An arginine projecting from a loop of ferrous iron transport protein A, a small Bacillota protein, is the most distinctive residue of this site. The strands beside it present a tryptophan, neighbouring glutamates, a valine and a glutamine. The binder is an antibody Fv.

Target sequence: MTLDLIKRGQCFKINRIDNETVRSQAIRFGIAEGEWLTCEEVVPAGPIVIRKNRQQIAMGRQLAKEISISLN

Starting design: VH: QVQLVQSGAEVKKPGASVKVSCKASGYNFIHDYIHWVRQAPGQGLEWMGETLVIPGDTTYNEKFKGKATMTRDTSTSTAYMELSSLRSEDTAVYYCTISKDFDLLLAYWGQGTLVTVSS VL: DIVMTQTPLSLSVTPGQPASISCRSSQSLVDILGKNKLEWYLQKPGQSPKLLIYKASNRASGVPDRFSGSGSGTDFTLKISRVEAEDVGVYYCFQNYQDPVTFGQGTKLEIK

All structures and outcomes here are a model's predictions, and none is a laboratory measurement. Numbering runs sequentially along each chain, without an antibody scheme. Binder residues are marked HC (heavy chain) or LC (light chain), and unmarked residues belong to the target.

At the start, HC Glu50 and LC Asp99 form salt bridges with that arginine, Arg54. CDR-L1 lies across Glu40, Val49 and Gln56, CDR-H2 meets Trp36, and HC Phe102 of CDR-H3 rests near Gly9 and Thr38. Each variant is built on, and compared with, the working design, meaning the best so far.

## Variant 1: LC 31 and 97

With LC Asp31→Ile and LC Tyr97→Asp in place, predicted binding is much weaker than for the starting design. LC Asp31 hydrogen-bonds to Gln56, which an isoleucine side chain cannot do, while LC Tyr97 only grazes Arg54. The variant has no reliable pose, and either mutation could be responsible.

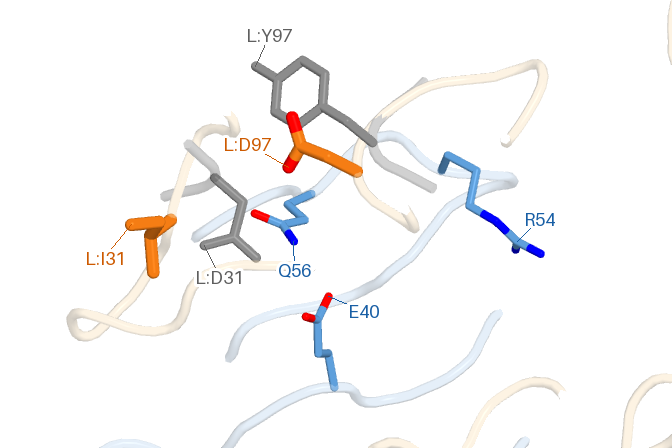
LC Asp31→Ile and LC Tyr97→Asp near Glu40, Arg54 and Gln56, with old side chains gray, new ones orange and target residues blue. Dashes in these pictures mark polar contacts in a single prediction; a bond that most other predictions lack is treated as absent in the text.

## Variant 2: HC 50

With HC Glu50→Ser, computed binding comes out far weaker, and the model cannot place the antibody with confidence. Serine is short and neutral, so it cannot reproduce the glutamate's salt bridge to Arg54. As the mutation stands alone, that bridge probably helps anchor the complex.

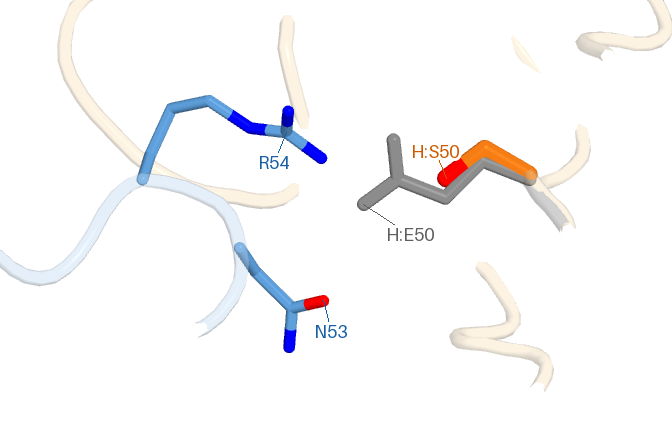
HC Glu50→Ser near Asn53 and Arg54, laid onto the earlier design's pose.

## Variant 3: HC 33 and LC 31

Consider HC Tyr33→Val with LC Asp31→Leu. Together they hurt predicted binding badly and leave the pose uncertain. The tyrosine only brushes Asn53 at this stage. Losing the aspartate's hydrogen bond to Gln56 is a plausible cause, though the pairing prevents a firm assignment.

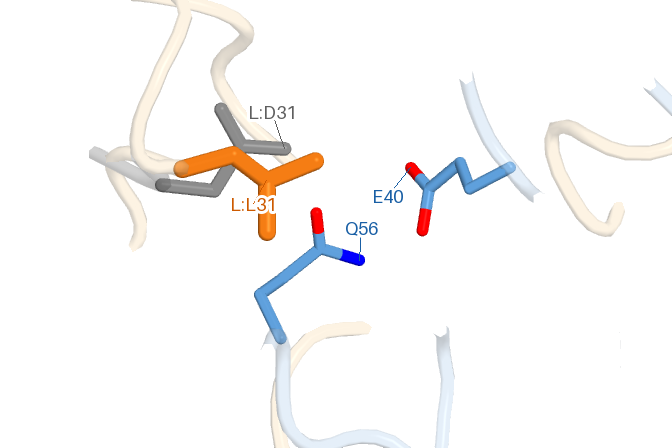
LC Asp31→Leu beside Glu40 and Gln56.

## Variant 4: LC 33

With LC Leu33→Arg in place, modelled binding is much weaker. The leucine packs against Glu40, Glu41 and Val49. Arginine might seem a natural partner for the glutamates, yet no dependable pose emerges. This spot may need a compact nonpolar group against the valine and the glutamates' carbon atoms.

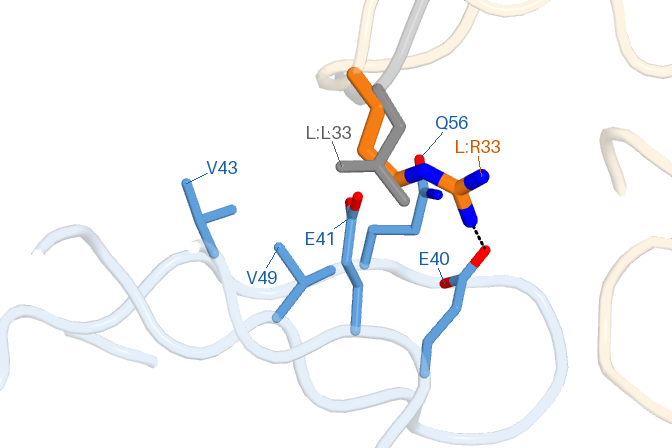
LC Leu33→Arg among Glu40, Glu41, Val43, Val49 and Gln56.

## Variant 5: HC 52 and LC 33

With HC Leu52→Tyr and LC Leu33→Tyr, predicted binding comes out far weaker, again without a settled pose. HC Leu52 sits at the edge of Trp36, and LC Leu33 covers the Val49 patch. A rigid ring may be too bulky for either place.

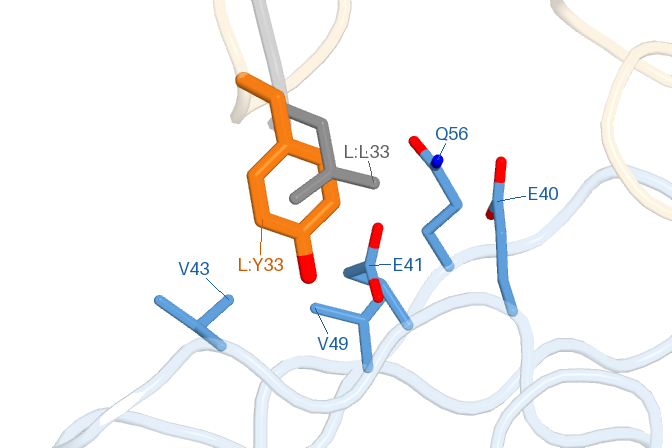
LC Leu33→Tyr near Glu40, Glu41, Val49 and Gln56, laid onto the earlier design's pose.

## Variant 6: HC 50 and LC 31

Take HC Glu50→Asp with LC Asp31→Tyr. The pair sharply reduces expected binding, and the model finds no convincing arrangement. HC Asp50 keeps the charge but is one carbon shorter, so it may fall short of Arg54. LC Tyr31 replaces Gln56's small partner with a large ring. Their effects cannot be separated.

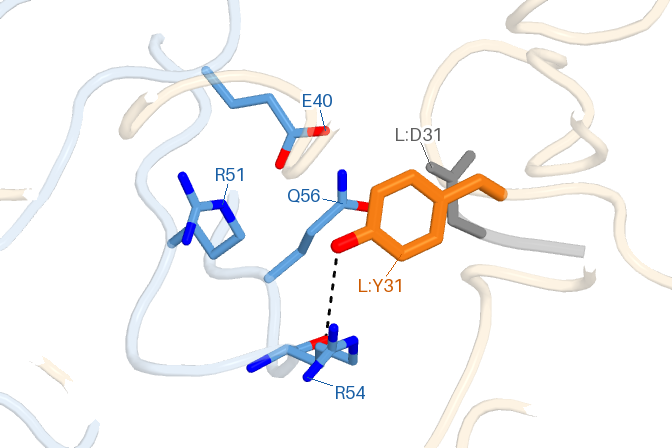
LC Asp31→Tyr near Glu40, Arg51, Arg54 and Gln56.

## Variant 7: LC 32 and 35

With LC Ile32→Gly and LC Lys35→Asp in place, predicted binding is far weaker and the pose unresolved. LC Ile32 packs on Val49, Gln56 and Ala58, and its backbone hydrogen-bonds to Gln56. Glycine removes the packing side chain and may loosen the loop. Meanwhile, LC Asp35 puts a negative charge where lysine paired with Glu40.

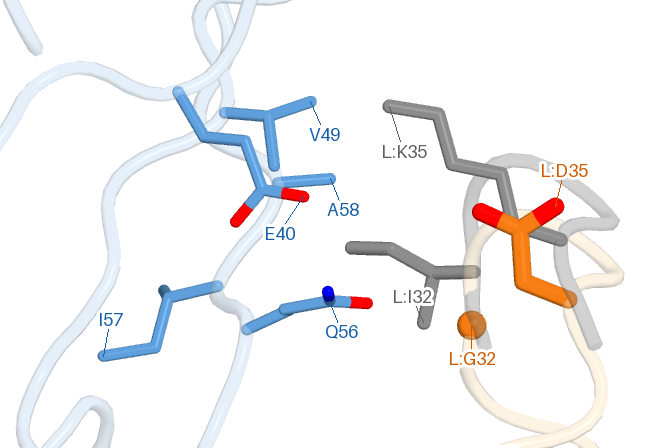
LC Ile32→Gly and LC Lys35→Asp near Glu40, Val49, Gln56 and Ala58.

## Variant 8: LC 99

With LC Asp99→Gln, computed binding comes out weaker. The glutamine still lies against Arg54, but the salt bridge is gone. Contact alone apparently does not replace the charge, although the penalty is smaller than for HC Glu50→Ser.

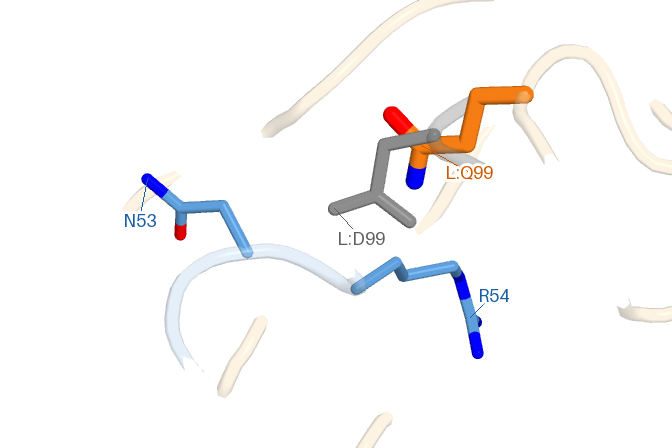
LC Asp99→Gln beside Asn53 and Arg54.

## Variant 9: HC 50 and LC 99

Consider HC Glu50→Ile with LC Asp99→Tyr. They do severe harm to predicted binding, and no trustworthy pose remains. Arg54 loses its acidic partner on each chain, so the result fits the separate losses in variants 2 and 8.

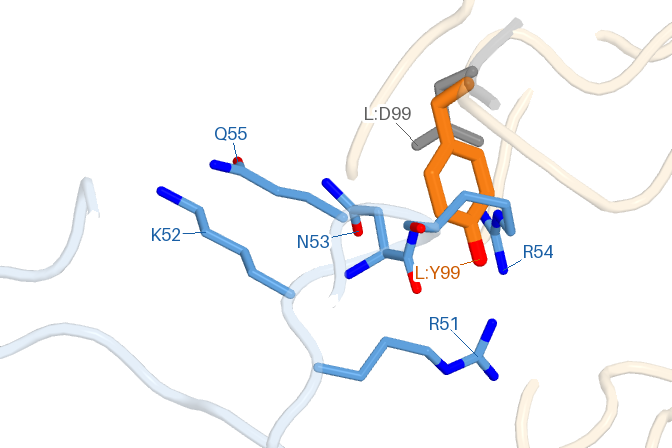
LC Asp99→Tyr near Lys52, Asn53 and Arg54, laid onto the earlier design's pose.

## Variant 10: HC 102 and LC 101

With HC Phe102→Leu and LC Val101→Pro in place, predicted binding is stronger. The phenylalanine touched Gly9, Thr38, Cys39, Glu40 and Arg51, whereas the leucine settles on Arg8, Gly9 and Glu40. The proline packs on Arg54, as valine did, and LC Asn96 gains a hydrogen bond to that arginine. Glu40 loses its salt bridge with LC Lys35 and its contact with LC Leu33.

Proline may steady CDR-L3 around Arg54, or leucine may fit more easily, but neither is tested alone. This becomes the working design.

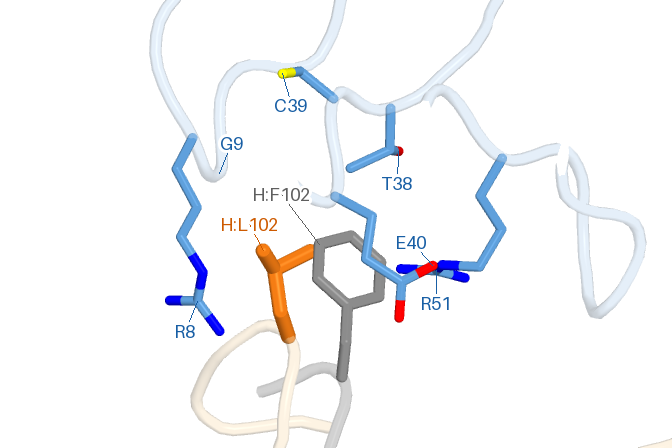
HC Phe102→Leu near Arg8, Gly9, Thr38, Glu40 and Arg51.

## Variant 11: HC 55

With HC Pro55→Asp, modelled binding comes out stronger. The aspartate packs on Trp36 just as proline did, so the visible changes lie elsewhere. HC His31 moves from Asn72 onto Cys11 and Trp36, LC Leu33 regains Glu40, and HC Thr59 loses its hydrogen bond to Asn53. Removing proline's backbone constraint may let the heavy chain seat better. The mutation joins the working design.

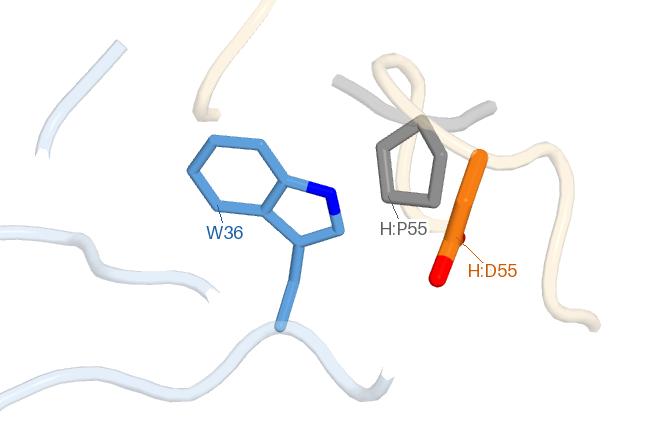
HC Pro55→Asp against Trp36.

## Variant 12: HC 101 and LC 32

Take HC Asp101→Leu with LC Ile32→Leu. They leave predicted binding about unchanged. HC Asp101 had no lasting contact, while its replacement packs on Cys11 and makes a backbone hydrogen bond to Arg51. LC Leu32 keeps the interactions with Gln56 but loses Val49. A gain and a loss may cancel, and neither mutation is kept.

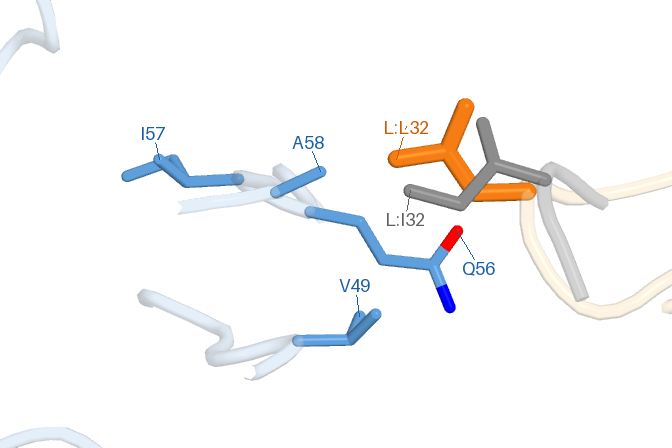
LC Ile32→Leu near Val49, Gln56, Ile57 and Ala58.

## Variant 13: HC 102 and LC 101

With HC Leu102→Ile and LC Pro101→Tyr in place, predicted binding is much weaker. The isoleucine touches Glu40 and Arg51 but leaves Arg8 and Gly9. The tyrosine still packs on Arg54, yet LC Asn96 loses its hydrogen bond there, and HC His31 leaves Trp36. Either isoleucine's branching near the backbone or tyrosine's bulk could disturb the fit.

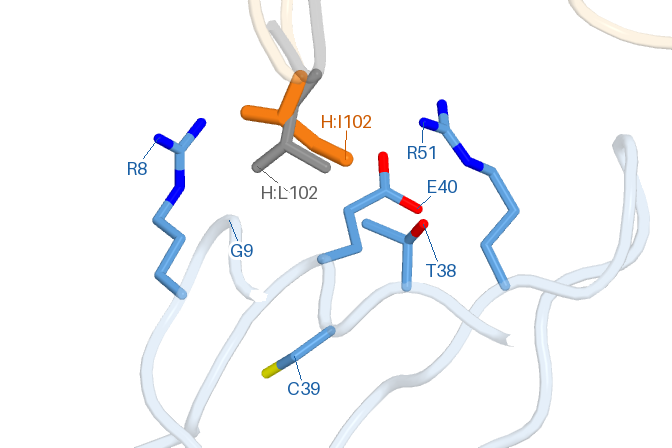
HC Leu102→Ile near Arg8, Gly9, Glu40 and Arg51.

## Variant 14: LC 37

With LC Lys37→Arg, computed binding comes out about equal to that of the working design. Arginine preserves the salt bridge to Glu40 but also approaches the positively charged Arg51. Either basic residue seems acceptable, and the lysine stays.

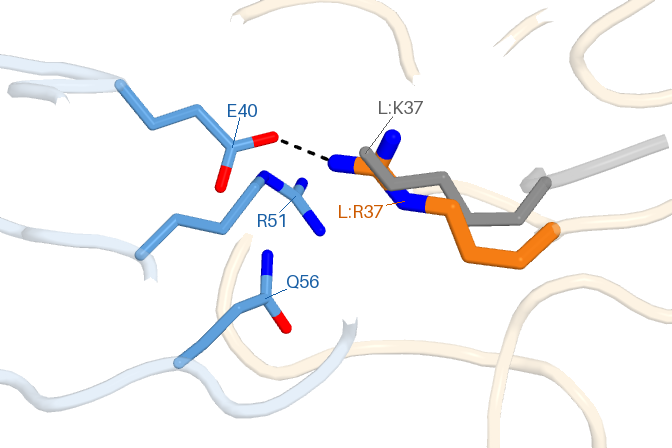
LC Lys37→Arg near Glu40, Arg51 and Gln56.

## Variant 15: LC 31

Consider LC Asp31→Arg. It hurts predicted binding greatly, even though it removes a negative charge close to Glu40. The arginine still packs on Gln56, but now hydrogen-bonds to the backbone of Arg54 instead. LC Ile32 loses both its packing and its backbone bond with Gln56, and LC Leu33 slips off Glu40. The aspartate probably holds CDR-L1 in register, which would also fit the variants with isoleucine, leucine or tyrosine here.

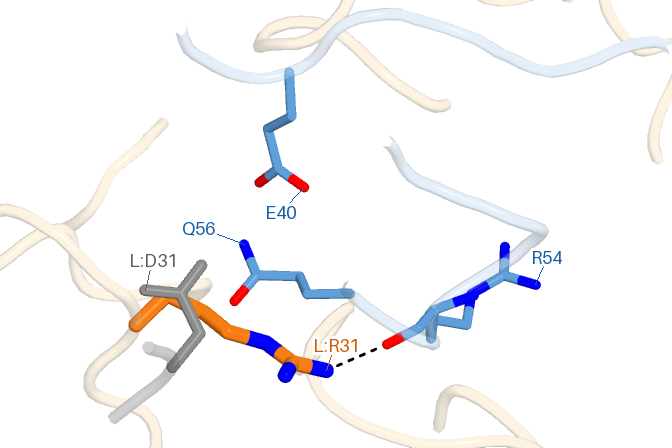
LC Asp31→Arg near Glu40, Arg54 and Gln56.

## Variant 16: HC 33 and LC 97

With HC Tyr33→Phe and LC Tyr97→His in place, expected binding is about the same. In the working design, HC Tyr33 packs on Asn53 and hydrogen-bonds to its backbone, while phenylalanine only skims it. LC His97 is as peripheral to Arg54 as the tyrosine was. The hydrogen bond looks dispensable, and the working design is unchanged.

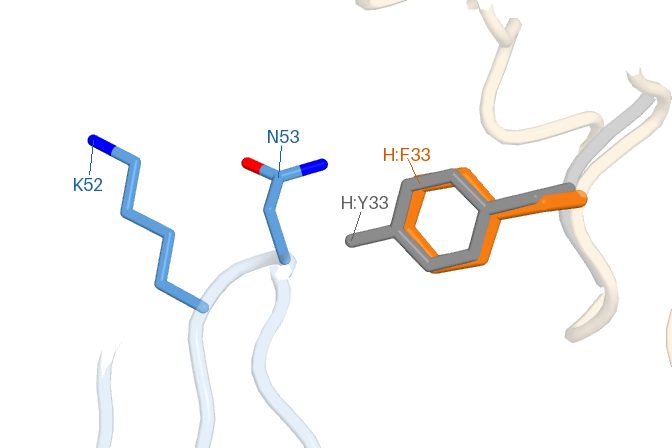
HC Tyr33→Phe beside Lys52 and Asn53.

## Variant 17: HC 33 and LC 31

With HC Tyr33→Ala and LC Asp31→Arg, predicted binding comes out far weaker. Alanine gives up the contact with Asn53. The arginine again bonds to the Arg54 backbone, and LC Ile32 again loses its backbone bond to Gln56. A new salt bridge from LC Lys35 to Glu41 does not compensate. Since LC Arg31 alone causes a large drop, this says little about the alanine.

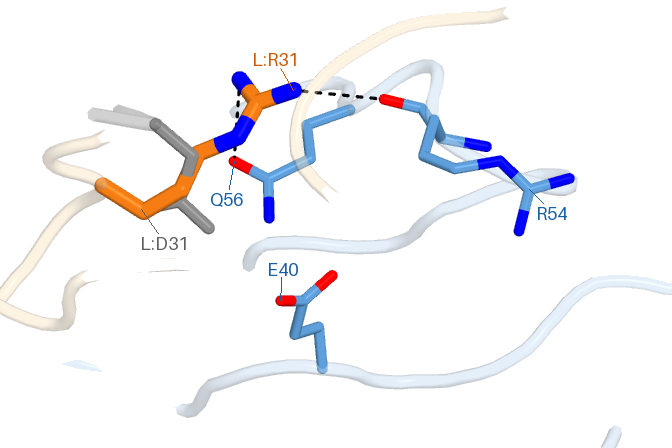
LC Asp31→Arg near Glu40, Arg54 and Gln56.

## Variant 18: HC 33 and 101

Take HC Tyr33→Leu with HC Asp101→Leu. Together they improve predicted binding. HC Leu33 abandons Asn53, while HC Leu101 packs on Cys11 and Thr38 and hydrogen-bonds through its backbone to Arg51. HC Leu52 now packs on Trp36, and LC Lys37 loses its salt bridge to Glu40.

A nonpolar side chain plausibly suits the Cys11 patch better than aspartate does. However, HC Leu101 brought no net gain with a different partner in variant 12, so the credit belongs to the pair. Both are kept.

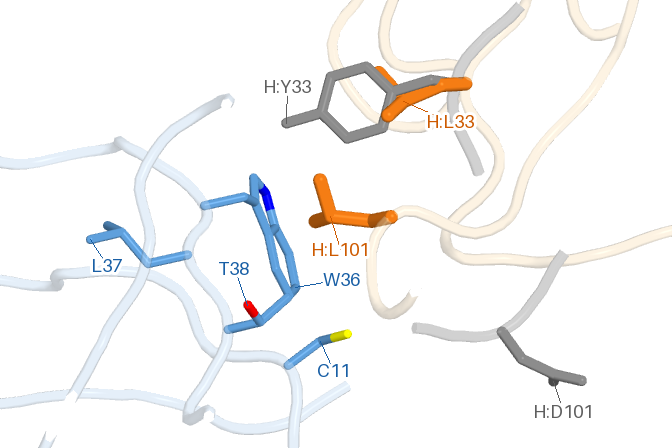
HC Asp101→Leu and HC Tyr33→Leu near Cys11, Trp36 and Thr38, with the old binder laid onto the new pose.

## The resulting design

Variant 18 is the best overall, with a confidently modelled interface and predicted binding far stronger than at the start. It carries HC Tyr33→Leu, HC Pro55→Asp, HC Asp101→Leu, HC Phe102→Leu and LC Val101→Pro.

Final design: VH: QVQLVQSGAEVKKPGASVKVSCKASGYNFIHDLIHWVRQAPGQGLEWMGETLVIDGDTTYNEKFKGKATMTRDTSTSTAYMELSSLRSEDTAVYYCTISKLLDLLLAYWGQGTLVTVSS VL: DIVMTQTPLSLSVTPGQPASISCRSSQSLVDILGKNKLEWYLQKPGQSPKLLIYKASNRASGVPDRFSGSGSGTDFTLKISRVEAEDVGVYYCFQNYQDPPTFGQGTKLEIK

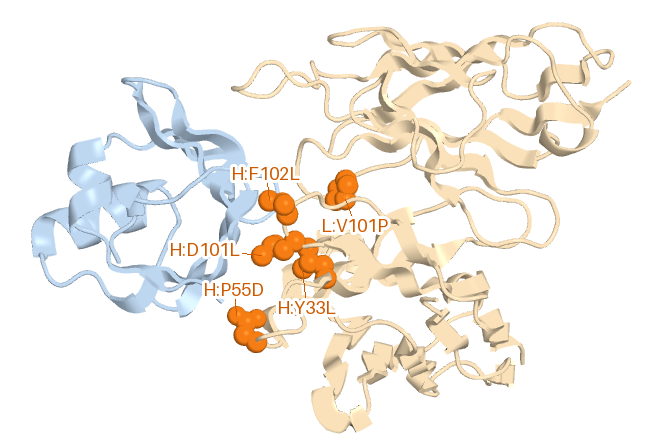
The final complex, with the target pale blue, the binder pale orange and side chains that differ from the start as orange spheres.

## What this target wants

The predictions favor acidic partners for Arg54 at HC Glu50 and LC Asp99, supported by a hydrogen bond from LC Asn96 and packing from LC Pro101. Along Gln56 and Val49, they favor the hydrogen-bonding LC Asp31, despite its closeness to Glu40, followed by the aliphatic LC Ile32 and LC Leu33.

On the heavy chain, the favored design lays leucines at HC 101 and 102 over Cys11, Gly9 and Thr38, with backbone hydrogen bonds to Arg51, though each arrived with another mutation. HC Leu52, HC Ile54 and HC Asp55 cover Trp36, and aspartate is preferred to proline at HC 55. The hydrogen bond from HC Tyr33 to Asn53 and the salt bridges to Glu40 appear negotiable.

The predictions argue against neutralizing Arg54's partners, replacing LC Asp31, or putting arginine at LC 33 to chase the nearby glutamates. Tyrosine at LC 33 or LC 101 and glycine at LC 32 also deserve caution, although they are tested only in pairs.